Binding the C-terminal end of endonuclease MutS2 from Eubacteriales posed a mixed chemical problem. A run of positively charged arginines led into a short tail with exposed backbone groups and a hydrophobic terminal leucine, beside a helix bearing both polar and aliphatic side chains. The binder was an antibody Fv.

Target sequence: MTDLERVDALKVVTSVIARCERTQPKFVTGTSQHTLLKNRIQAMKIAQDLLAGHGAGRYPLQDLSAALEPLSSIIRKCEKARSKYEPGSGQYGRFQGIIRAMELSRTMIENELRRRSL

Starting binder: VH: QVQLVQSGAEVKKPGASVKVSCKASGYTFTGDTIHWVRQAPGQGLEWMGRIIADSGSTKYAPRLQDRVTMTRDTSTSTVYMELSSLRSEDTAVYYCARGSYLVNQPYWGQGTTVTVSS VL: DVVMTQSPLSLPVTLGQPASISCKSSQSLLQKDGNTYLHWFQQRPGQSPRRLIYKASNRDSGVPDRFSGSGSGTDFTLKISRVEAEDVGVYYCMQSFTDLHTFGQGTRLEIK

Here is the predicted structure of the unmutated complex.
Amino acid sequence: MTDLERVDALKVVTSVIARCERTQPKFVTGTSQHTLLKNRIQAMKIAQDLLAGHGAGRYPLQDLSAALEPLSSIIRKCEKARSKYEPGSGQYGRFQGIIRAMELSRTMIENELRRRSL
Amino acid sequence: QVQLVQSGAEVKKPGASVKVSCKASGYTFTGDTIHWVRQAPGQGLEWMGRIIADSGSTKYAPRLQDRVTMTRDTSTSTVYMELSSLRSEDTAVYYCARGSYLVNQPYWGQGTTVTVSS
Amino acid sequence: DVVMTQSPLSLPVTLGQPASISCKSSQSLLQKDGNTYLHWFQQRPGQSPRRLIYKASNRDSGVPDRFSGSGSGTDFTLKISRVEAEDVGVYYCMQSFTDLHTFGQGTRLEIK
């Protein structure tokens, strides 16, 4: 991963966190929508720290492992949304950018997991 | 060629401390985790702890937590394990090992014999 | 702590015959990522340990295919289909389900 790719991904992840944080309070605590956003925010914040170069060793293995599926769920949602637009359109490109940032986020978490085992 | 080269054998009296070094070469040190594993004569392997090279974050086996300290010097690509208040039961070979499931094998140092006798 | 229990602790085997080593963990080693954090190490006489199997069933590069790992949850097995003289040594299971790694007691494999 290049420094440019990491910086771009960090910017996108930060933006998606902010949107999720604005949206989550609109759902009642304990509902599936509130829990989904909570899990996505937690996963993206772990990725944000790793992308920023601050997170090495900070998170227990269970938190890192639990973060992978929420990021995949964002990818799946964005892939479905992207399929409604023509390649090369502005909206297609926006979802592609989010997908790429979440893929890089998963890679950062997987690399952290891989470095922990003997 | 990835190598972990450990400091030489030590003979210590009960109550003293020992500090074993593990110098890494042939790879990028700051992306890795170094584990320490010891083996008393005729006994099995005991995991002592690990240090994450770039952050200095440590995790120690609970049995040793109050006596073990792991540090690193990124400028020399070296990790250190210090064990205090030595007892005869601490007589062992002490190994450092690079933790990474991205490589075919964890890389192991050659071992450092520490003998604790009055 | 996750306790790892191996059996047998001593395993005399005739050359060319199969060998089987059991490892049981005090809790499940299956993580939410779908991986099982159980690994097998070999230590030949006078040598540093080396890993044979990672994540329950994956052979490390350069490990002969006569070695295989299996199991799930809390029960794991290392098998050697045909024991060779170079297989003499001590075998350890190890868990990395948490940052706090633990080894089994070891199984000494010897040729009869």

All structures, and all gains, losses and neutral effects, were computational estimates rather than measurements. Binder residues are labelled heavy or light and numbered sequentially along each chain. Each design was made from, and compared with, the best so far, called the parent.

## Design 1

For the variant with heavy I52M and light H101P, the predicted strength of binding shrank. Light His101 in CDR-L3 had hydrogen-bonded to the backbone of target Arg116 and Leu118 and rested against Leu118. Proline, which cannot donate hydrogen bonds, made no lasting contact. Heavy Met52 in CDR-H2 exchanged target Ala56 for Gly57, Arg115 and Arg116. Losing the histidine seemed the likelier cause, although neither mutation was tested alone.

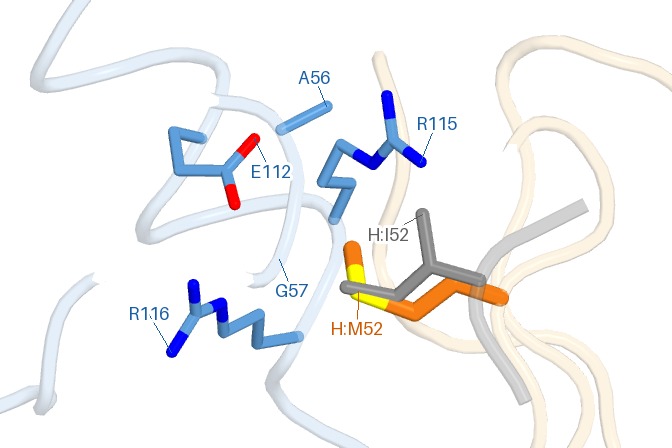
Heavy I52M, with the old side chain gray, the new one orange, and target residues including Ala56, Gly57, Arg115 and Arg116 blue. These views use one predicted model apiece and draw its polar contacts as dashes; the text goes by what most predictions agree on, which may be fewer bonds.

## Design 2

In the light Q31L variant, the modelled interaction with the target was strengthened. Light Gln31 in CDR-L1 had only grazed target Leu61, Gln62 and Ser65, whereas leucine settled against all three. A nonpolar side chain probably covered this helical surface better than an amide did. This design became the parent.

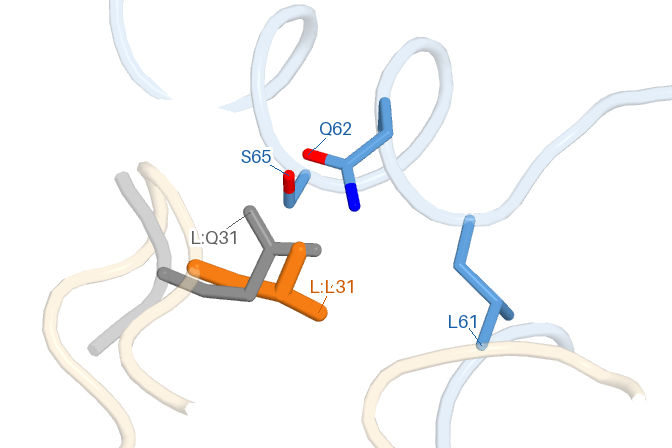
Light Q31L beside target Leu61, Gln62 and Ser65.

## Design 3

Heavy Y101G and light D33H gave what was predicted to be a poorer binder than the parent. Heavy Tyr101 in CDR-H3 had lain against target Asn111, and light Asp33 in CDR-L1 against target Ser65. Both replacements made only glancing contacts, and some packing on target Arg115 was also lost. Either mutation could have been responsible.

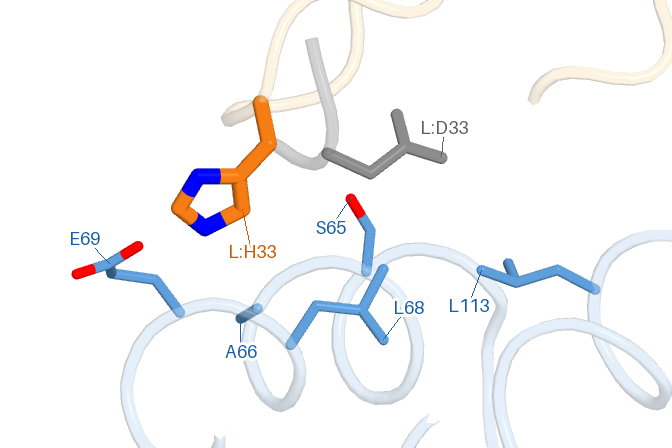
Light D33H with target Ser65, Ala66, Leu68, Glu69 and Leu113.

## Design 4

According to the prediction, the light D33R variant bound the target worse than the parent. Arginine gave up the aspartate's contact with target Ser65 and found no stable partner, while neighbouring light Lys32 lost target Ser65 and Ala66. A long cation next to that lysine may have unsettled the loop.

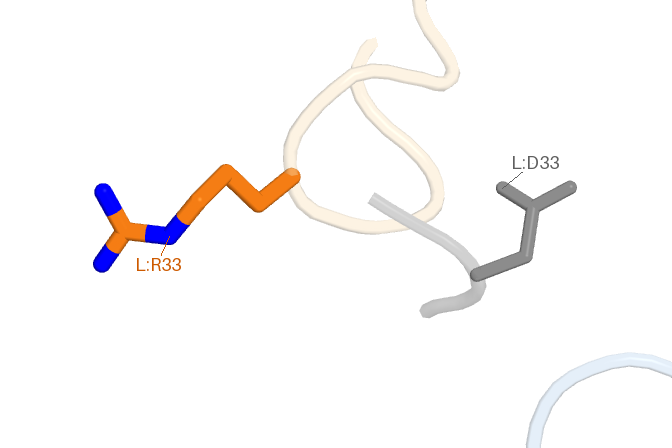
Light D33R, with the parent superimposed on the new pose.

## Design 5

The computed effect of light D33H and light F97Y on target engagement was a large reduction. In the parent, light Asp33 had contacted target Ser65, and light Phe97 in CDR-L3 had brushed target Leu61 and Gln62. The variant could not be placed reliably on the target, so its contacts offered no explanation.

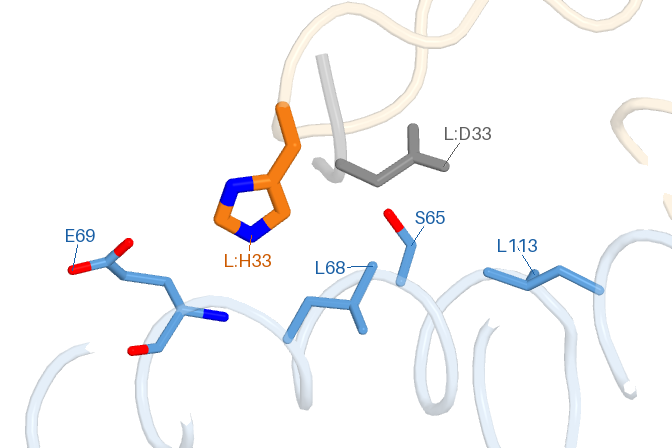
Light D33H with target Ser65, Leu68, Glu69 and Leu113.

## Design 6

Two mutations were made in CDR-H1, heavy G31Q and T33Q, and the predicted outcome for binding was a steep decline. Heavy Gln33 lay against target Arg115 and Arg116 but lacked threonine's hydrogen bond to the Arg115 backbone. The salt bridge from heavy Asp54 to that arginine also disappeared. Heavy position 31 stayed peripheral, which suggested, without proving, that the longer side chain at 33 was at fault.

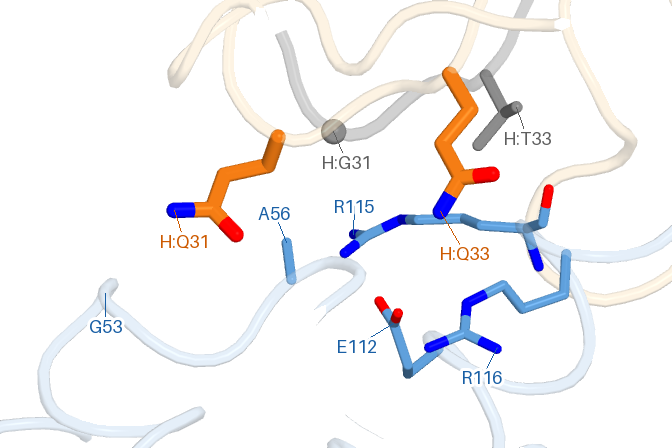
Heavy T33Q and G31Q with target residues including Glu112, Arg115 and Arg116.

## Design 7

For the variant with light L31Y and D33G, the expected strength of binding fell sharply. The mutations replaced two side chains that had met the target helix around Ser65, and no dependable binding geometry emerged. Tyrosine's bulk or glycine's flexibility might have contributed.

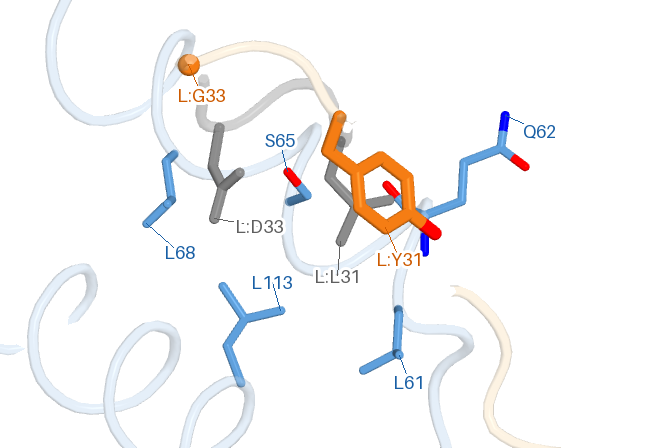
Light L31Y and D33G with target residues including Leu61, Gln62 and Ser65.

## Design 8

In the variant with heavy S55W and light L31H, the predicted interaction was greatly weakened. Heavy Ser55 in CDR-H2 had hydrogen-bonded to the backbone of target Ala56, and light Leu31 had covered target Leu61, Gln62 and Ser65. The new pose was too uncertain to interpret, leaving crowding by tryptophan and the polarity of histidine as conjectures.

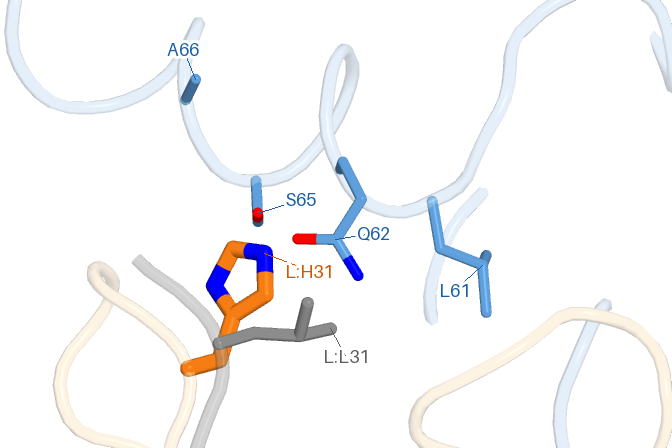
Light L31H, superimposed on the parent's pose, with target Leu61, Gln62, Ser65 and Ala66.

## Design 9

Light K32L and D99W yielded what was computed to be a far poorer binder than the parent. Light Asp99 in CDR-L3 had formed a salt bridge with target Arg116, whereas tryptophan held no steady contact. Light Leu32 kept the contact with target Ala66, and its backbone gained a hydrogen bond to target Ser65. The lost charge pair was thus the more plausible cause, particularly as heavy Arg50 had started out near the same target arginine, adding positive charge.

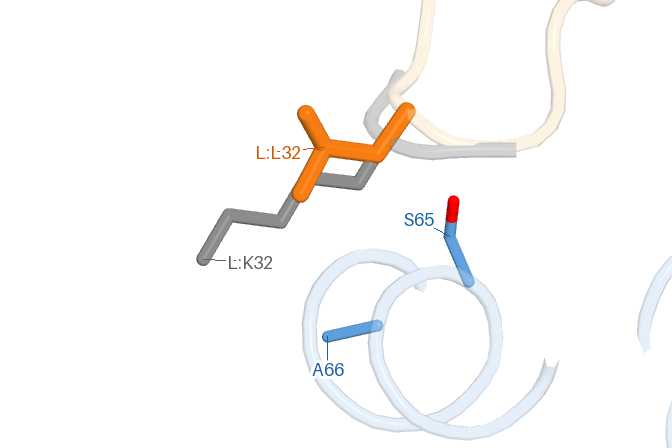
Light K32L beside target Ser65 and Ala66.

## Design 10

According to the prediction, the variant with heavy I52L and light K32P bound better than the parent. Heavy Leu52 retained isoleucine's contacts with target Ala56 and Arg115. Light Pro32 kept target Ser65 and Ala66 and added Gln62, while light Asp33 gained backbone and side-chain hydrogen bonds to target Ser65. Proline may have held CDR-L1 in a shape suited to the helix, though its share could not be separated from leucine's. Both mutations were carried forward.

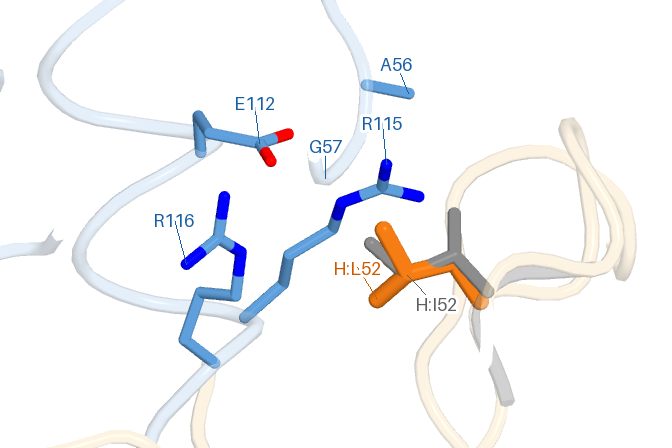
Heavy I52L with target residues including Ala56, Arg115 and Arg116.

## Design 11

With heavy Y101K and light S96G, modelled target engagement improved relative to the parent. Heavy Tyr101 had by now only skimmed target Asn111, and lysine was similarly marginal near target Arg114, Arg115 and Ser117. Light Gly96 in CDR-L3 surrendered serine's hydrogen bond and packing with target Ser117, which heavy Leu102 now contacted. Some framework packing on target Leu118 and the side-chain bond from light Asp33 were also lost, so the contacts did not readily explain the gain. Both mutations entered the parent.

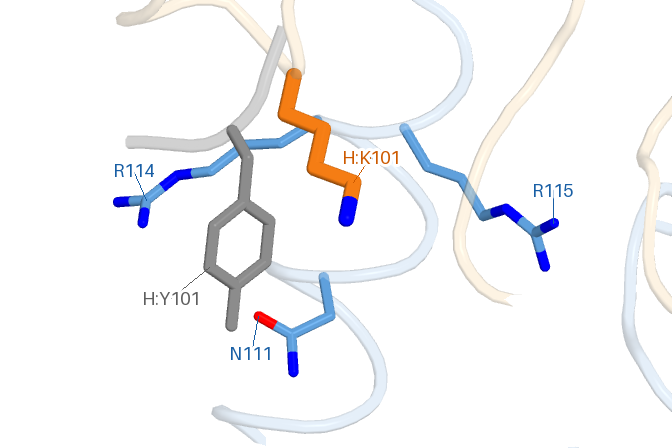
Heavy Y101K with target Asn111, Arg114 and Arg115.

## Design 12

One mutation was made, light F97Y, and predicted binding was essentially unchanged. Phenylalanine had lightly touched target Leu61 and Gln62, and tyrosine formed a hydrogen bond to Gln62. Such a bond may do little more than replace one to water. The parent was retained. This tolerance cast suspicion on light D33H in design 5, although the parent there was different.

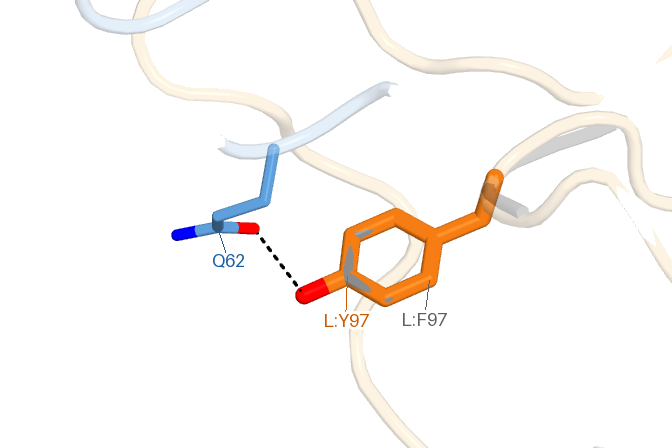
Light F97Y beside target Gln62.

## Design 13

For the variant with heavy N104E and light F97Y, the computed strength of binding stayed about the same. Heavy Asn104 in CDR-H3 had lacked a stable partner, whereas glutamate formed a salt bridge with target Arg114. However, heavy Ser100 lost its hydrogen bonds to target Ser117 and Leu118, possibly offsetting the new pair. Light Tyr97 made only faint contact this time. Neither mutation was kept.

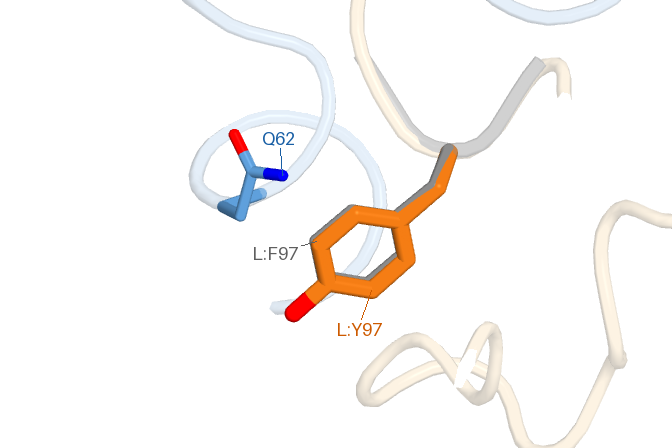
Light F97Y in the double mutant, with target Gln62.

## Design 14

In the variant with heavy S100V and light M94Q, the predicted interaction was severely weakened. Heavy Ser100 in CDR-H3 had bonded to the backbone of target Ser117 and Leu118, but valine, which has no hydroxyl, made no persistent contact. Light Met94 in CDR-L3 had packed against target Leu118, which the polar glutamine scarcely reached. Light His101 lost that leucine too. New contacts with it elsewhere evidently did not compensate, and either mutation may have disturbed the tail.

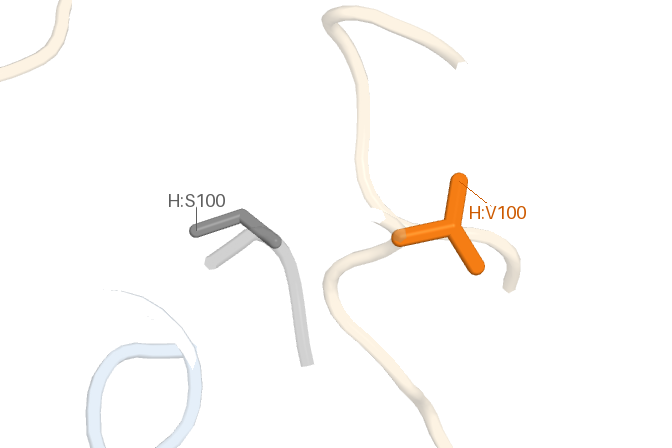
Heavy S100V, with the parent superimposed on the new pose.

## Best design and site preferences

Design 11 was the best overall and was predicted to bind far better than the starting antibody. It carried heavy I52L and Y101K with light Q31L, K32P and S96G, and its interface was modelled with confidence.

Final binder: VH: QVQLVQSGAEVKKPGASVKVSCKASGYTFTGDTIHWVRQAPGQGLEWMGRILADSGSTKYAPRLQDRVTMTRDTSTSTVYMELSSLRSEDTAVYYCARGSKLVNQPYWGQGTTVTVSS VL: DVVMTQSPLSLPVTLGQPASISCKSSQSLLLPDGNTYLHWFQQRPGQSPRRLIYKASNRDSGVPDRFSGSGSGTDFTLKISRVEAEDVGVYYCMQGFTDLHTFGQGTRLEIK

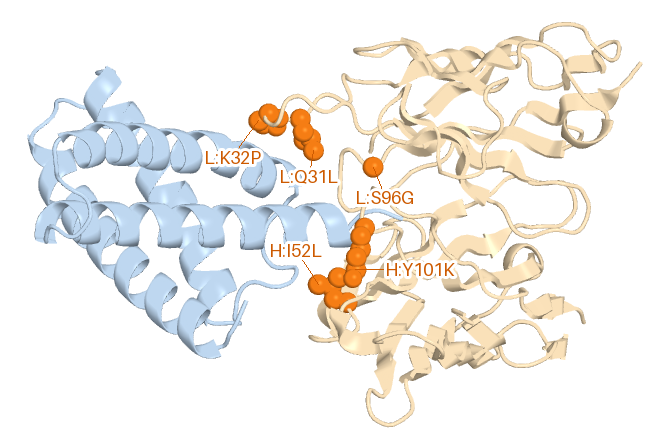
The final complex, with the target pale blue, the binder pale orange and side chains differing from the start as orange spheres.

At the target's tail, the predictions favored hydrogen-bonding side chains for the backbone (heavy Thr33, heavy Ser100 and light His101) and nonpolar ones around target Leu118 (light Met94 and heavy Pro106). Acidic heavy Asp54 and light Asp99 paired with target Arg115 and Arg116, respectively, while aliphatic heavy Leu52 spanned target Ala56 and Arg115. At the neighbouring helix, they favored aliphatic light Leu31, the only improvement isolated by a single mutation, alongside compact light Pro32 and short, acidic light Asp33.

The predictions disfavored arginine at light 33 and, in paired mutations only, histidine or glycine there and aromatic rings at light 31. They also disfavored pairs that replaced heavy Thr33, heavy Ser100, light Met94, light Asp99 or light His101. Extra polar contacts to target Gln62 or Arg114 brought no clear predicted benefit.